Engineer: The target is a nucleoid-associated protein from Bacteroidota.

Target sequence: MFDLKKAMELKKQMEAMTGKLDAILVDGESGQAPYTVKVTVTANRDIKDISISPDLMAPGNAAQVEDLVLSALNKAIDKAKELAETEARAMALGGKFPGL

Starting minibinder sequence: SEEELRSLSEDELERLLEEKERRPRSIIRSAARSPSSPDSPPEIFEAALRLLVEFYIEFVKRYDDLGEEQKERLKSRFKRAIRSIYEAGRERSS

Predicted complex (target, then binder):
Amino acid sequence: MFDLKKAMELKKQMEAMTGKLDAILVDGESGQAPYTVKVTVTANRDIKDISISPDLMAPGNAAQVEDLVLSALNKAIDKAKELAETEARAMALGGKFPGL
Amino acid sequence: SEEELRSLSEDELERLLEEKERRPRSIIRSAARSPSSPDSPPEIFEAALRLLVEFYIEFVKRYDDLGEEQKERLKSRFKRAIRSIYEAGRERSS
């Protein structure tokens, strides 16, 4: 039998953590001026923005766009994942979240 | 389930990516009908690409423990989708 009071408290703690992570933005950048891409995500890995230098939109740059988008995206995703894991460890060590 | 999604075949992954690129292509094609622009503005491509990136992130979250070969295949297929969106913005000029 689940303890409803403990389940509700854990739910509130998880919602607070999610809200904190949603407020944190991280960037991944790739390329060199004037050929750059920047991707911005939340610490929950939700996309917020994608910015592509206008010079990349010229004909013949499709392969460069492909590579730079993936590079910036993966950098942003990796940073967000690491930040979320660090926050979860900090909360578990502080005893604020019982789910570690 | 996550286990069920991890067993998706190459053909099923291809079909999912093709489905997810339809709306971004439609957005950029509509913008490409602008009479004074030979190329799609960066903002339009960014908006179309954002939809495709949302799918990529969702997929990465579900398949976070994919092997390196499968990750490379996903990246290759995603590049193909990016190219399709990029080329769709140029179709009216060809």
């Amino acid at each position: 039998m689940f303890d409803l009071k403990k389940a509700m408290e854990l739910k509130k703690q998880m919602e607070a953590m999610t809200g904190k992570l949603d407020a944190i933005l991280v960037d991944g950048e790739s390329g060199q001026a004037p050929y750059t891409v920047k991707v911005t995500v939340t610490a929950n890995r939700d996309i917020k923005d994608i910015s592509i230098s206008p010079d990349l939109m010229a004909p013949g740059n499709a392969a460069q766009v492909e590579d730079l988008v993936l590079s910036a995206l993966n950098k942003a995703i990796d940073k967000a994942k690491e930040l979320a894991e660090t926050e979860a460890r900090a909360m578990a060590l502080g005893g604020k979240f019982p789910g570690l | 389930s996550e286990e069920e999604l991890r067993s998706l075949s190459e053909d099923e992954l291809e079909r999912l990516l093709e489905e997810k690129e339809r709306r971004p292509r439609s957005i950029i094609r509509s913008a490409a009908r602008s009479p004074s622009s030979p190329d799609s503005p960066p903002e339009i491509f960014e908006a179309a690409l954002r939809l495709l990136v949302e799918f990529y992130i969702e997929f990465v979250k579900r398949y976070d423990d994919l092997g390196e070969e499968q990750k490379e295949r996903l990246k290759s297929r995603f590049k193909r989708a990016i190219r399709s969106i990029y080329e769709a913005g140029r179709e009216r000029s060809s």

Analyst: All structures and binding effects discussed here are computed predictions, not measurements.

Engineer: What happens on changing the binder's aspartate 39 to glutamate and glutamate 54 to glutamine?

Analyst: Predicted binding is essentially unchanged, so the starting design stays. Both sit in helix 3, where position 39 makes no lasting target contact either way, and Gln54 rests against the target's Ile47 as glutamate does.

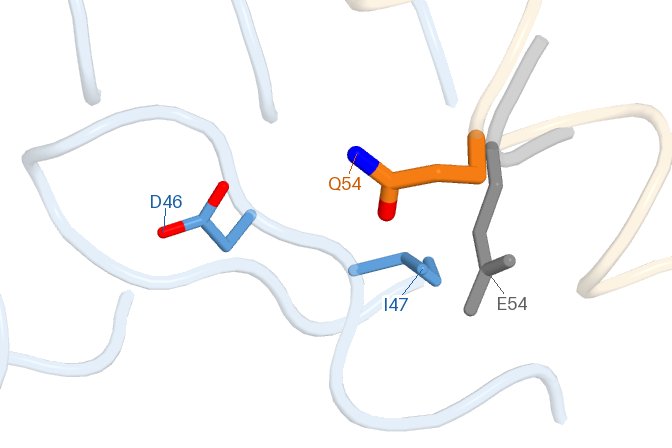
Glutamate 54 to glutamine near target Asp46 and Ile47, with the old side chain gray, the new one orange and target residues blue. The close-ups each come from a single predicted structure, whose polar contacts are dashed; the text follows the consensus of the predictions, so the two can differ.

Engineer: How about tyrosine 56 to threonine, in the same helix?

Analyst: That variant ranks far worse. Tyr56 lies against the target's Leu70, Leu73 and Ile77 and hydrogen-bonds to its Asn74. Threonine is probably too short to reach them, and the binder can no longer be placed reliably.

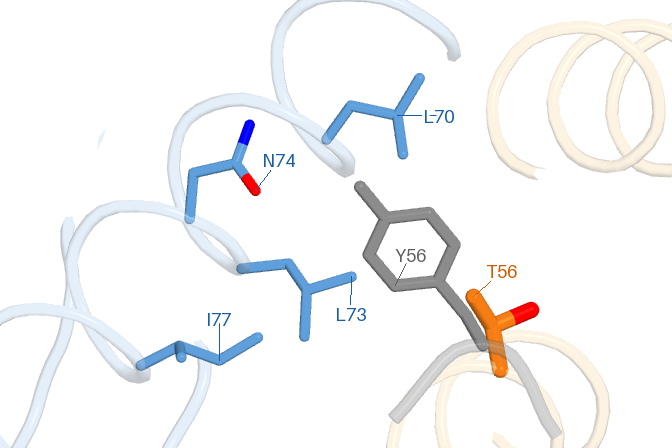
Tyrosine 56 to threonine, with target Leu70, Leu73, Asn74 and Ile77.

Engineer: And glutamate 54 to leucine?

Analyst: Predicted affinity decreases sharply, with no dependable bound arrangement. Leucine might seem suited to the target's Ile47, so that contact does not explain the loss. Since glutamine is tolerated, the position may prefer a polar tip.

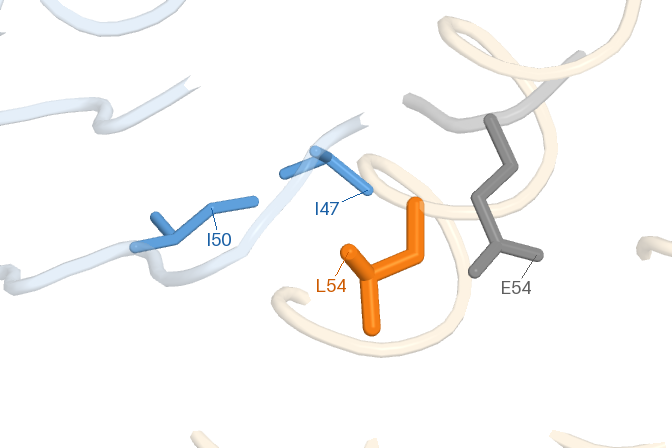
Glutamate 54 to leucine beside target Ile47 and Ile50.

Engineer: What about isoleucine 57 to glutamate with tyrosine 86 to isoleucine?

Analyst: The pair is predicted to be very harmful, leaving the binder's placement uncertain. Ile57 meets the target's Arg45, Ile47, Leu73 and Ile77, while Tyr86, in helix 4, covers target Met57, Ala62 and Val65. A charge in a mostly hydrophobic patch, the missing ring, or both could be responsible.

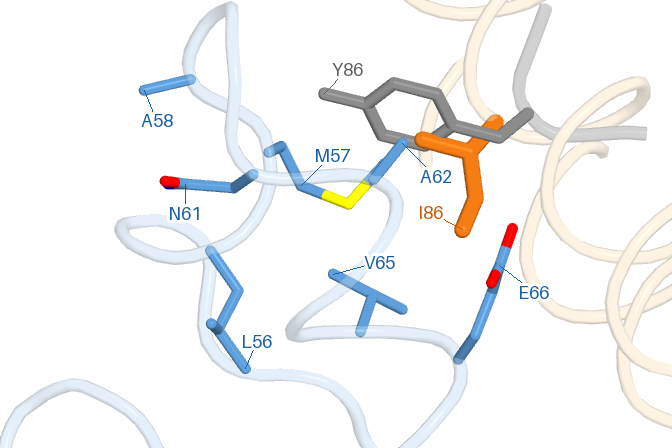
Tyrosine 86 to isoleucine among target Met57, Ala62 and Val65.

Engineer: Suppose we change isoleucine 57 to glutamine and arginine 83 to tyrosine?

Analyst: Predicted binding is greatly reduced, and no convincing complex emerges. Glutamine brings a polar group to that same greasy patch, and tyrosine cannot reproduce Arg83's salt bridge to the target's Glu66. Their effects cannot be separated.

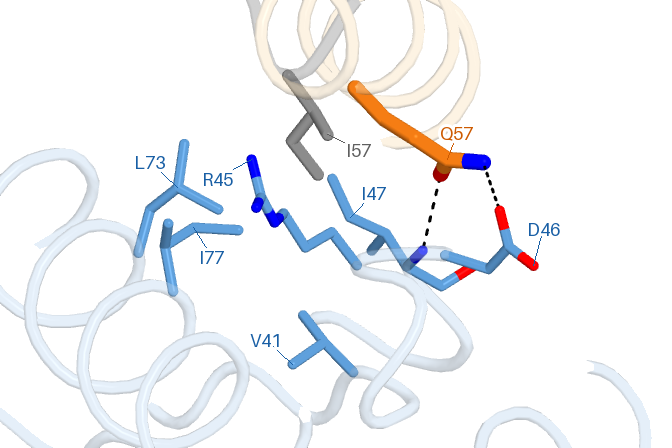
Isoleucine 57 to glutamine, with target Arg45, Ile47, Leu73 and Ile77.

Engineer: What does arginine 90 to tyrosine do?

Analyst: It is predicted to be harmless, but is not adopted. Arg90, in helix 4, touches Pro59 in a target loop. Tyrosine keeps that contact and hydrogen-bonds to the backbone of target Met57 and Ala58, without evident benefit.

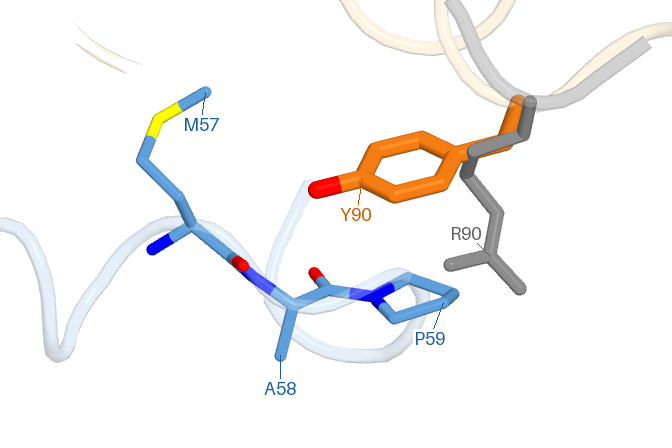
Arginine 90 to tyrosine beside target Met57, Ala58 and Pro59.

Engineer: And glutamate 87 to alanine, a turn away?

Analyst: It ranks much worse. Glu87 only grazes the target's Ala62, and alanine has no persistent partner. Elsewhere, binder Glu46 loses its packing against target Ile50 and Ser51, and binder Arg90 leaves target Pro59. The effect may be indirect, since the local contact explains little.

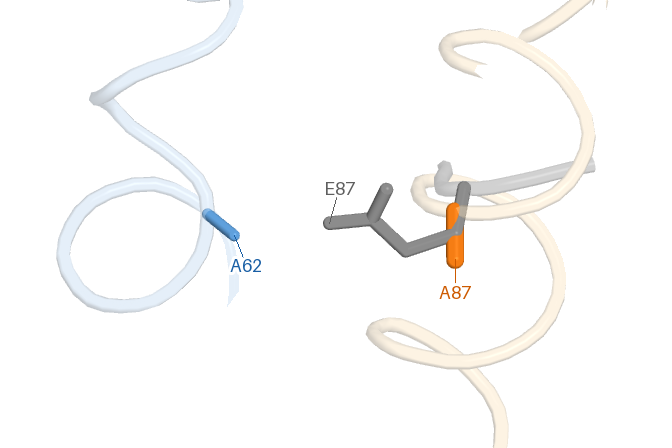
Glutamate 87 to alanine near target Ala62.

Engineer: How does arginine 50 to glutamine fare alongside arginine 83 to valine?

Analyst: Predicted affinity decreases steeply, and the binder has no trustworthy position. Arg50 normally leans on the target's Ile47, and Arg83 pairs with target Glu66. Losing that salt bridge is again a plausible cause, though neither mutation is isolated.

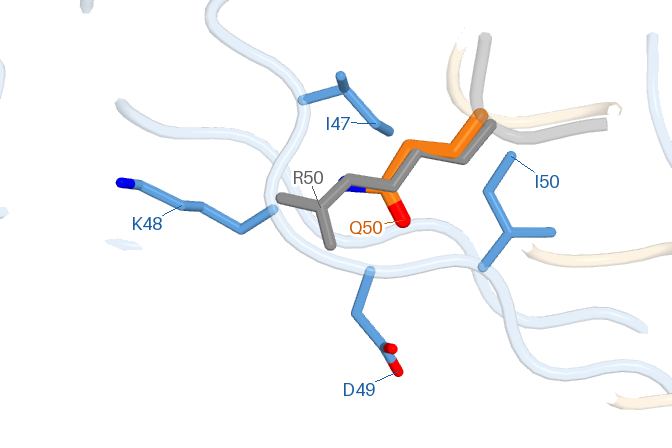
Arginine 50 to glutamine, with target Ile47, Lys48, Asp49 and Ile50.

Engineer: What about phenylalanine 45 to tryptophan?

Analyst: This mutation is predicted to be strongly harmful. Phe45, in helix 3, nestles among the target's Ile52, Met57 and Val65. Tryptophan yields no reliable complex, suggesting that this hydrophobic site cannot fit the larger ring system.

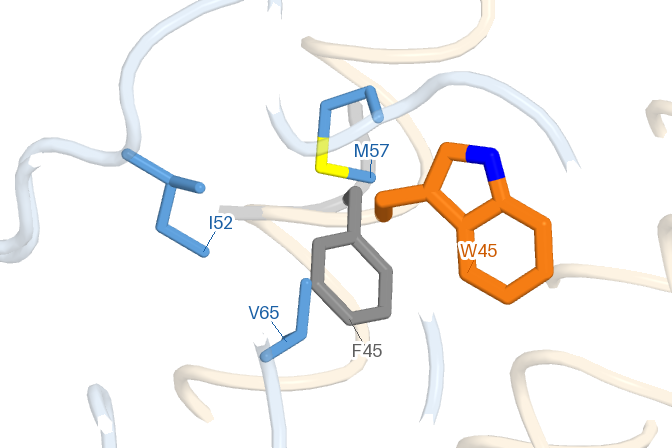
Phenylalanine 45 to tryptophan among target Ile52, Met57 and Val65.

Engineer: And serine 40 to leucine with phenylalanine 78 to aspartate?

Analyst: The variant ranks far worse, with its docking unresolved. Ser40 merely brushes the target's Met57, whereas Phe78, in helix 4, presses against target Leu70 and Leu73. A charge beside those leucines is the likelier cause, although Leu40 may contribute.

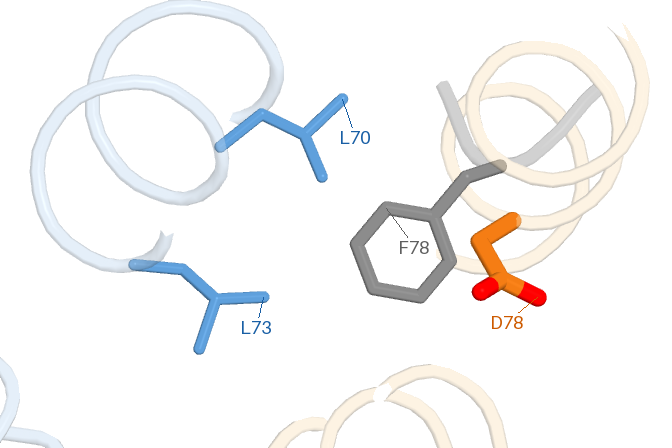
Phenylalanine 78 to aspartate beside target Leu70 and Leu73.

Engineer: What comes of lysine 61 to tryptophan?

Analyst: Predicted binding is about the same, so lysine stays. Lys61, in helix 3, forms a salt bridge with the target's Asp46 and hydrogen-bonds to its Asn44 backbone. Tryptophan remains against target Arg45 and reaches its Ala80 and Lys81, perhaps offsetting the lost polar bonds with packing.

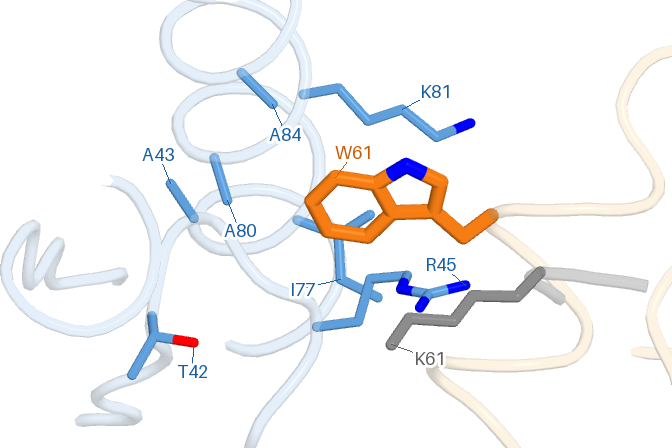
Lysine 61 to tryptophan, with target Arg45, Ala80 and Lys81.

Engineer: How about tyrosine 86 to phenylalanine?

Analyst: Predicted binding is improved, making this the best design so far. Removing the hydroxyl costs a hydrogen bond to the target's Ala58 backbone, but the ring still covers target Met57, Ala62 and Val65 and now meets its Asn61. A plain ring may settle more comfortably on this largely nonpolar surface.

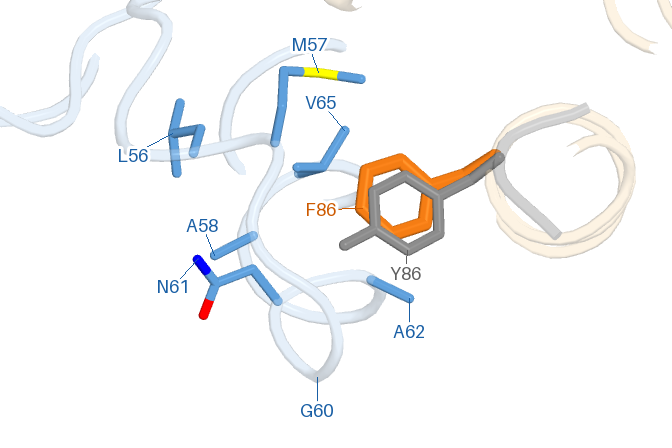
Tyrosine 86 to phenylalanine among target Met57, Ala58, Asn61, Ala62 and Val65.

Engineer: With Phe86 carried forward, what does lysine 79 to valine do?

Analyst: Predicted affinity decreases greatly. Lys79 stretches from helix 4 along the target's Glu66 and Leu70 and forms a salt bridge with its Asp67. Valine lacks both the reach and the charge, which may be why no credible bound structure appears.

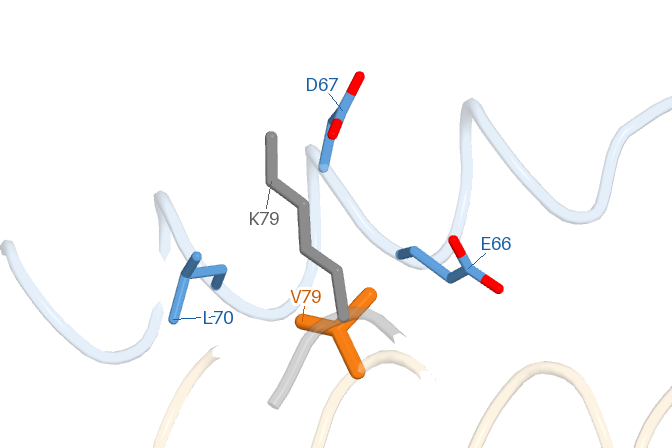
Lysine 79 to valine near target Glu66, Asp67 and Leu70.

Engineer: And aspartate 64 to valine?

Analyst: It ranks far below the best design so far, and the binding geometry becomes uncertain. Asp64 sits in a binder loop and pairs with the target's Arg45. Valine removes that salt bridge and might also distort the loop.

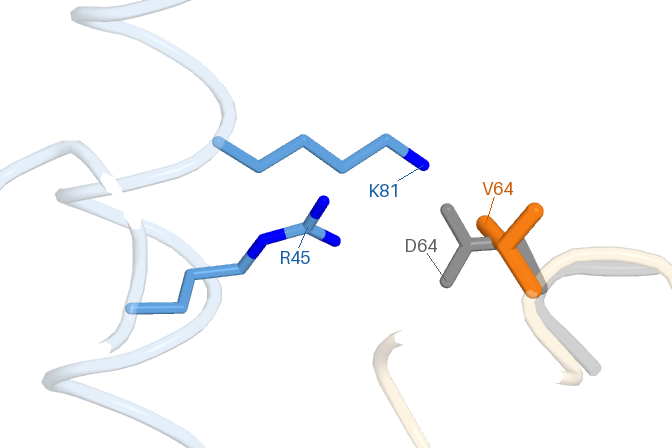
Aspartate 64 to valine, with target Arg45 and Lys81.

Engineer: What about lysine 75 to glutamate plus phenylalanine 86 to methionine?

Analyst: Together they are predicted to be harmless, and neither is kept. Glu75 retains lysine's contact with the target's Leu70 and adds a hydrogen bond to its Asn74. Met86 holds target Ala62 and Val65 but loses its Met57 and Asn61. A gain and a loss may be cancelling.

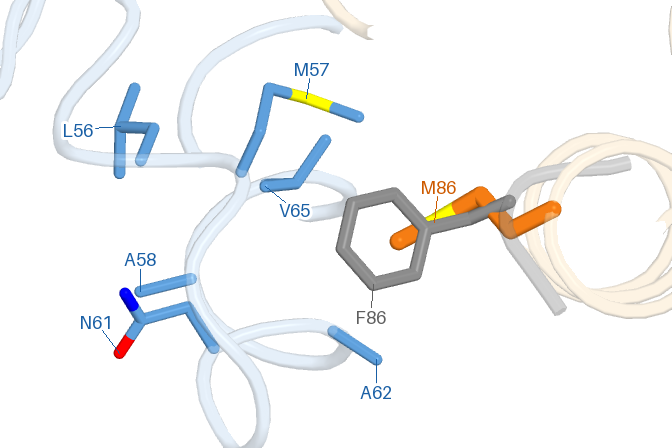
Phenylalanine 86 to methionine among target Met57, Asn61, Ala62 and Val65.

Engineer: What happens with proline 41 to glutamine and proline 42 to alanine?

Analyst: Predicted affinity increases, and this becomes the best design so far. Gln41 rests on the target's Met57, which Pro41 hardly reaches. Ala42 keeps target Met57 but gives up target Pro54, now met by binder Pro38 and Asp39. Removing the prolines may let the start of helix 3 adjust, though the credit belongs to the pair.

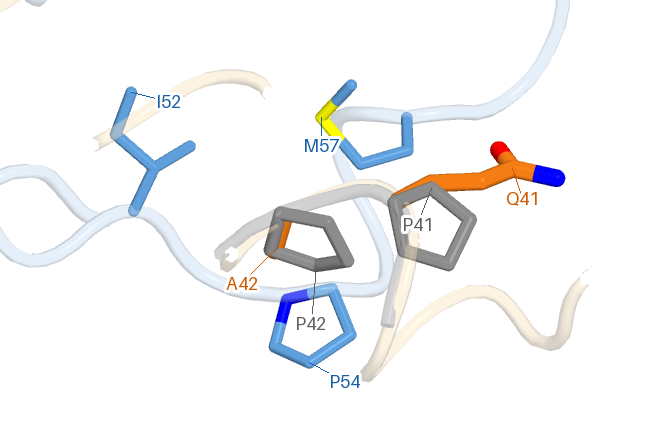
Proline 41 to glutamine and proline 42 to alanine, with target Ile52, Pro54 and Met57.

Engineer: From there, how about aspartate 39 to glutamate with arginine 50 to leucine?

Analyst: Predicted binding is effectively unchanged, so neither is retained. Position 39 touches the target's Pro54 either way. Leu50 trades arginine's hydrogen bonds to the backbone of target Ile47 and Lys48 for broader packing across target Ile47, Asp49 and Ile50, apparently an even exchange.

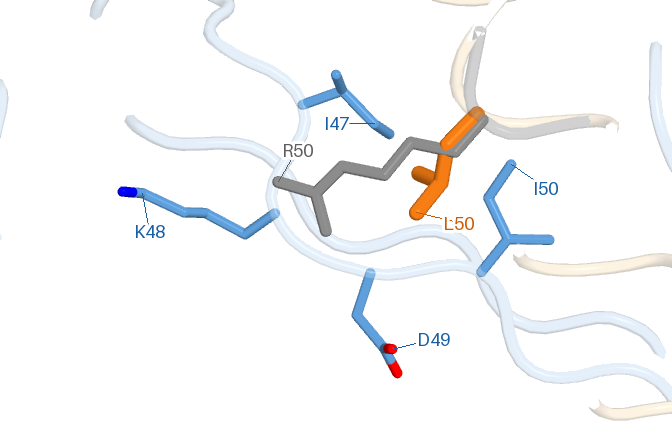
Arginine 50 to leucine beside target Ile47, Lys48, Asp49 and Ile50.

Engineer: And glutamate 54 to glutamine with lysine 79 to arginine?

Analyst: That variant ranks worse. Gln54 now only skims the target's Ile47. Arg79 preserves the salt bridge to target Asp67 and contact with its Leu70, but no longer lies along its Glu66. The earlier tolerance of Gln54 points tentatively to arginine, though the surrounding sequence differs.

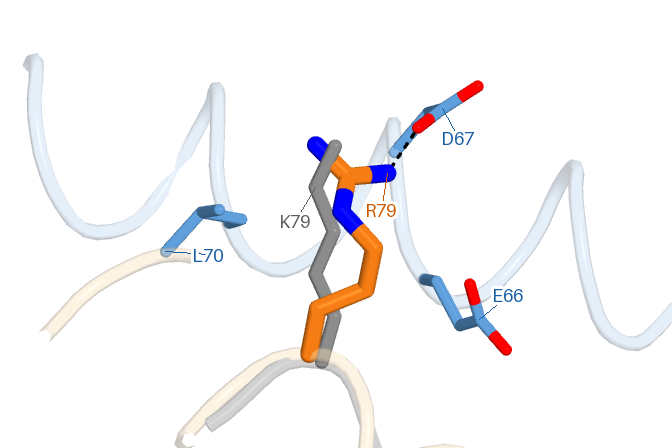
Lysine 79 to arginine near target Glu66, Asp67 and Leu70.

Engineer: Which design is best overall?

Analyst: The one combining proline 41 to glutamine, proline 42 to alanine and tyrosine 86 to phenylalanine. It ranks far better than the start, with a confidently predicted interface.

Final sequence: SEEELRSLSEDELERLLEEKERRPRSIIRSAARSPSSPDSQAEIFEAALRLLVEFYIEFVKRYDDLGEEQKERLKSRFKRAIRSIFEAGRERSS

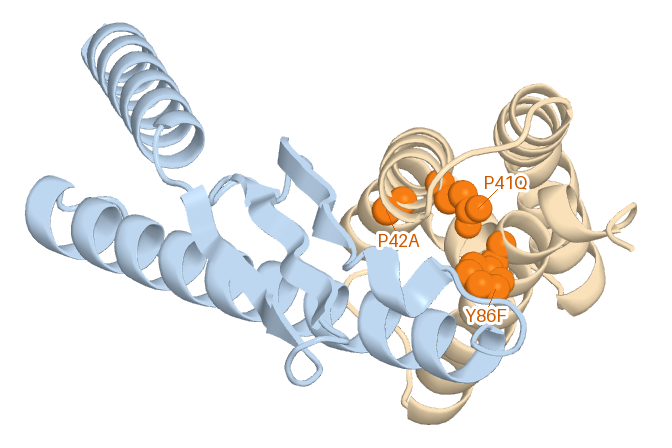
The whole final complex, with the target pale blue, the binder pale orange and side chains that differ from the start as orange spheres.

Engineer: So what does this target want from a binder?

Analyst: The predictions favor a hydrophobic face across helices 3 and 4. Binder Phe45 and Phe86 cover the target's Met57 and Val65, with phenylalanine preferred over tryptophan at 45 and over tyrosine at 86. The rings of binder Tyr56 and Phe78 cover target Leu70 and Leu73, and the binder's aliphatic Leu49, Val53, Ile57 and Ile82 complete the face. Glutamine and alanine together are preferred to prolines at 41 and 42.

Around that face, the predictions favor complementary charges: binder Asp64 with target Arg45, binder Lys79 with target Asp67, and probably binder Arg83 with target Glu66. Binder positions 50, 61 and 90 allow some variety. The changes to avoid are shrinking Tyr56, putting valine at 64 or 79, leucine at 54 or alanine at 87, and probably introducing polar side chains at 57 or 78.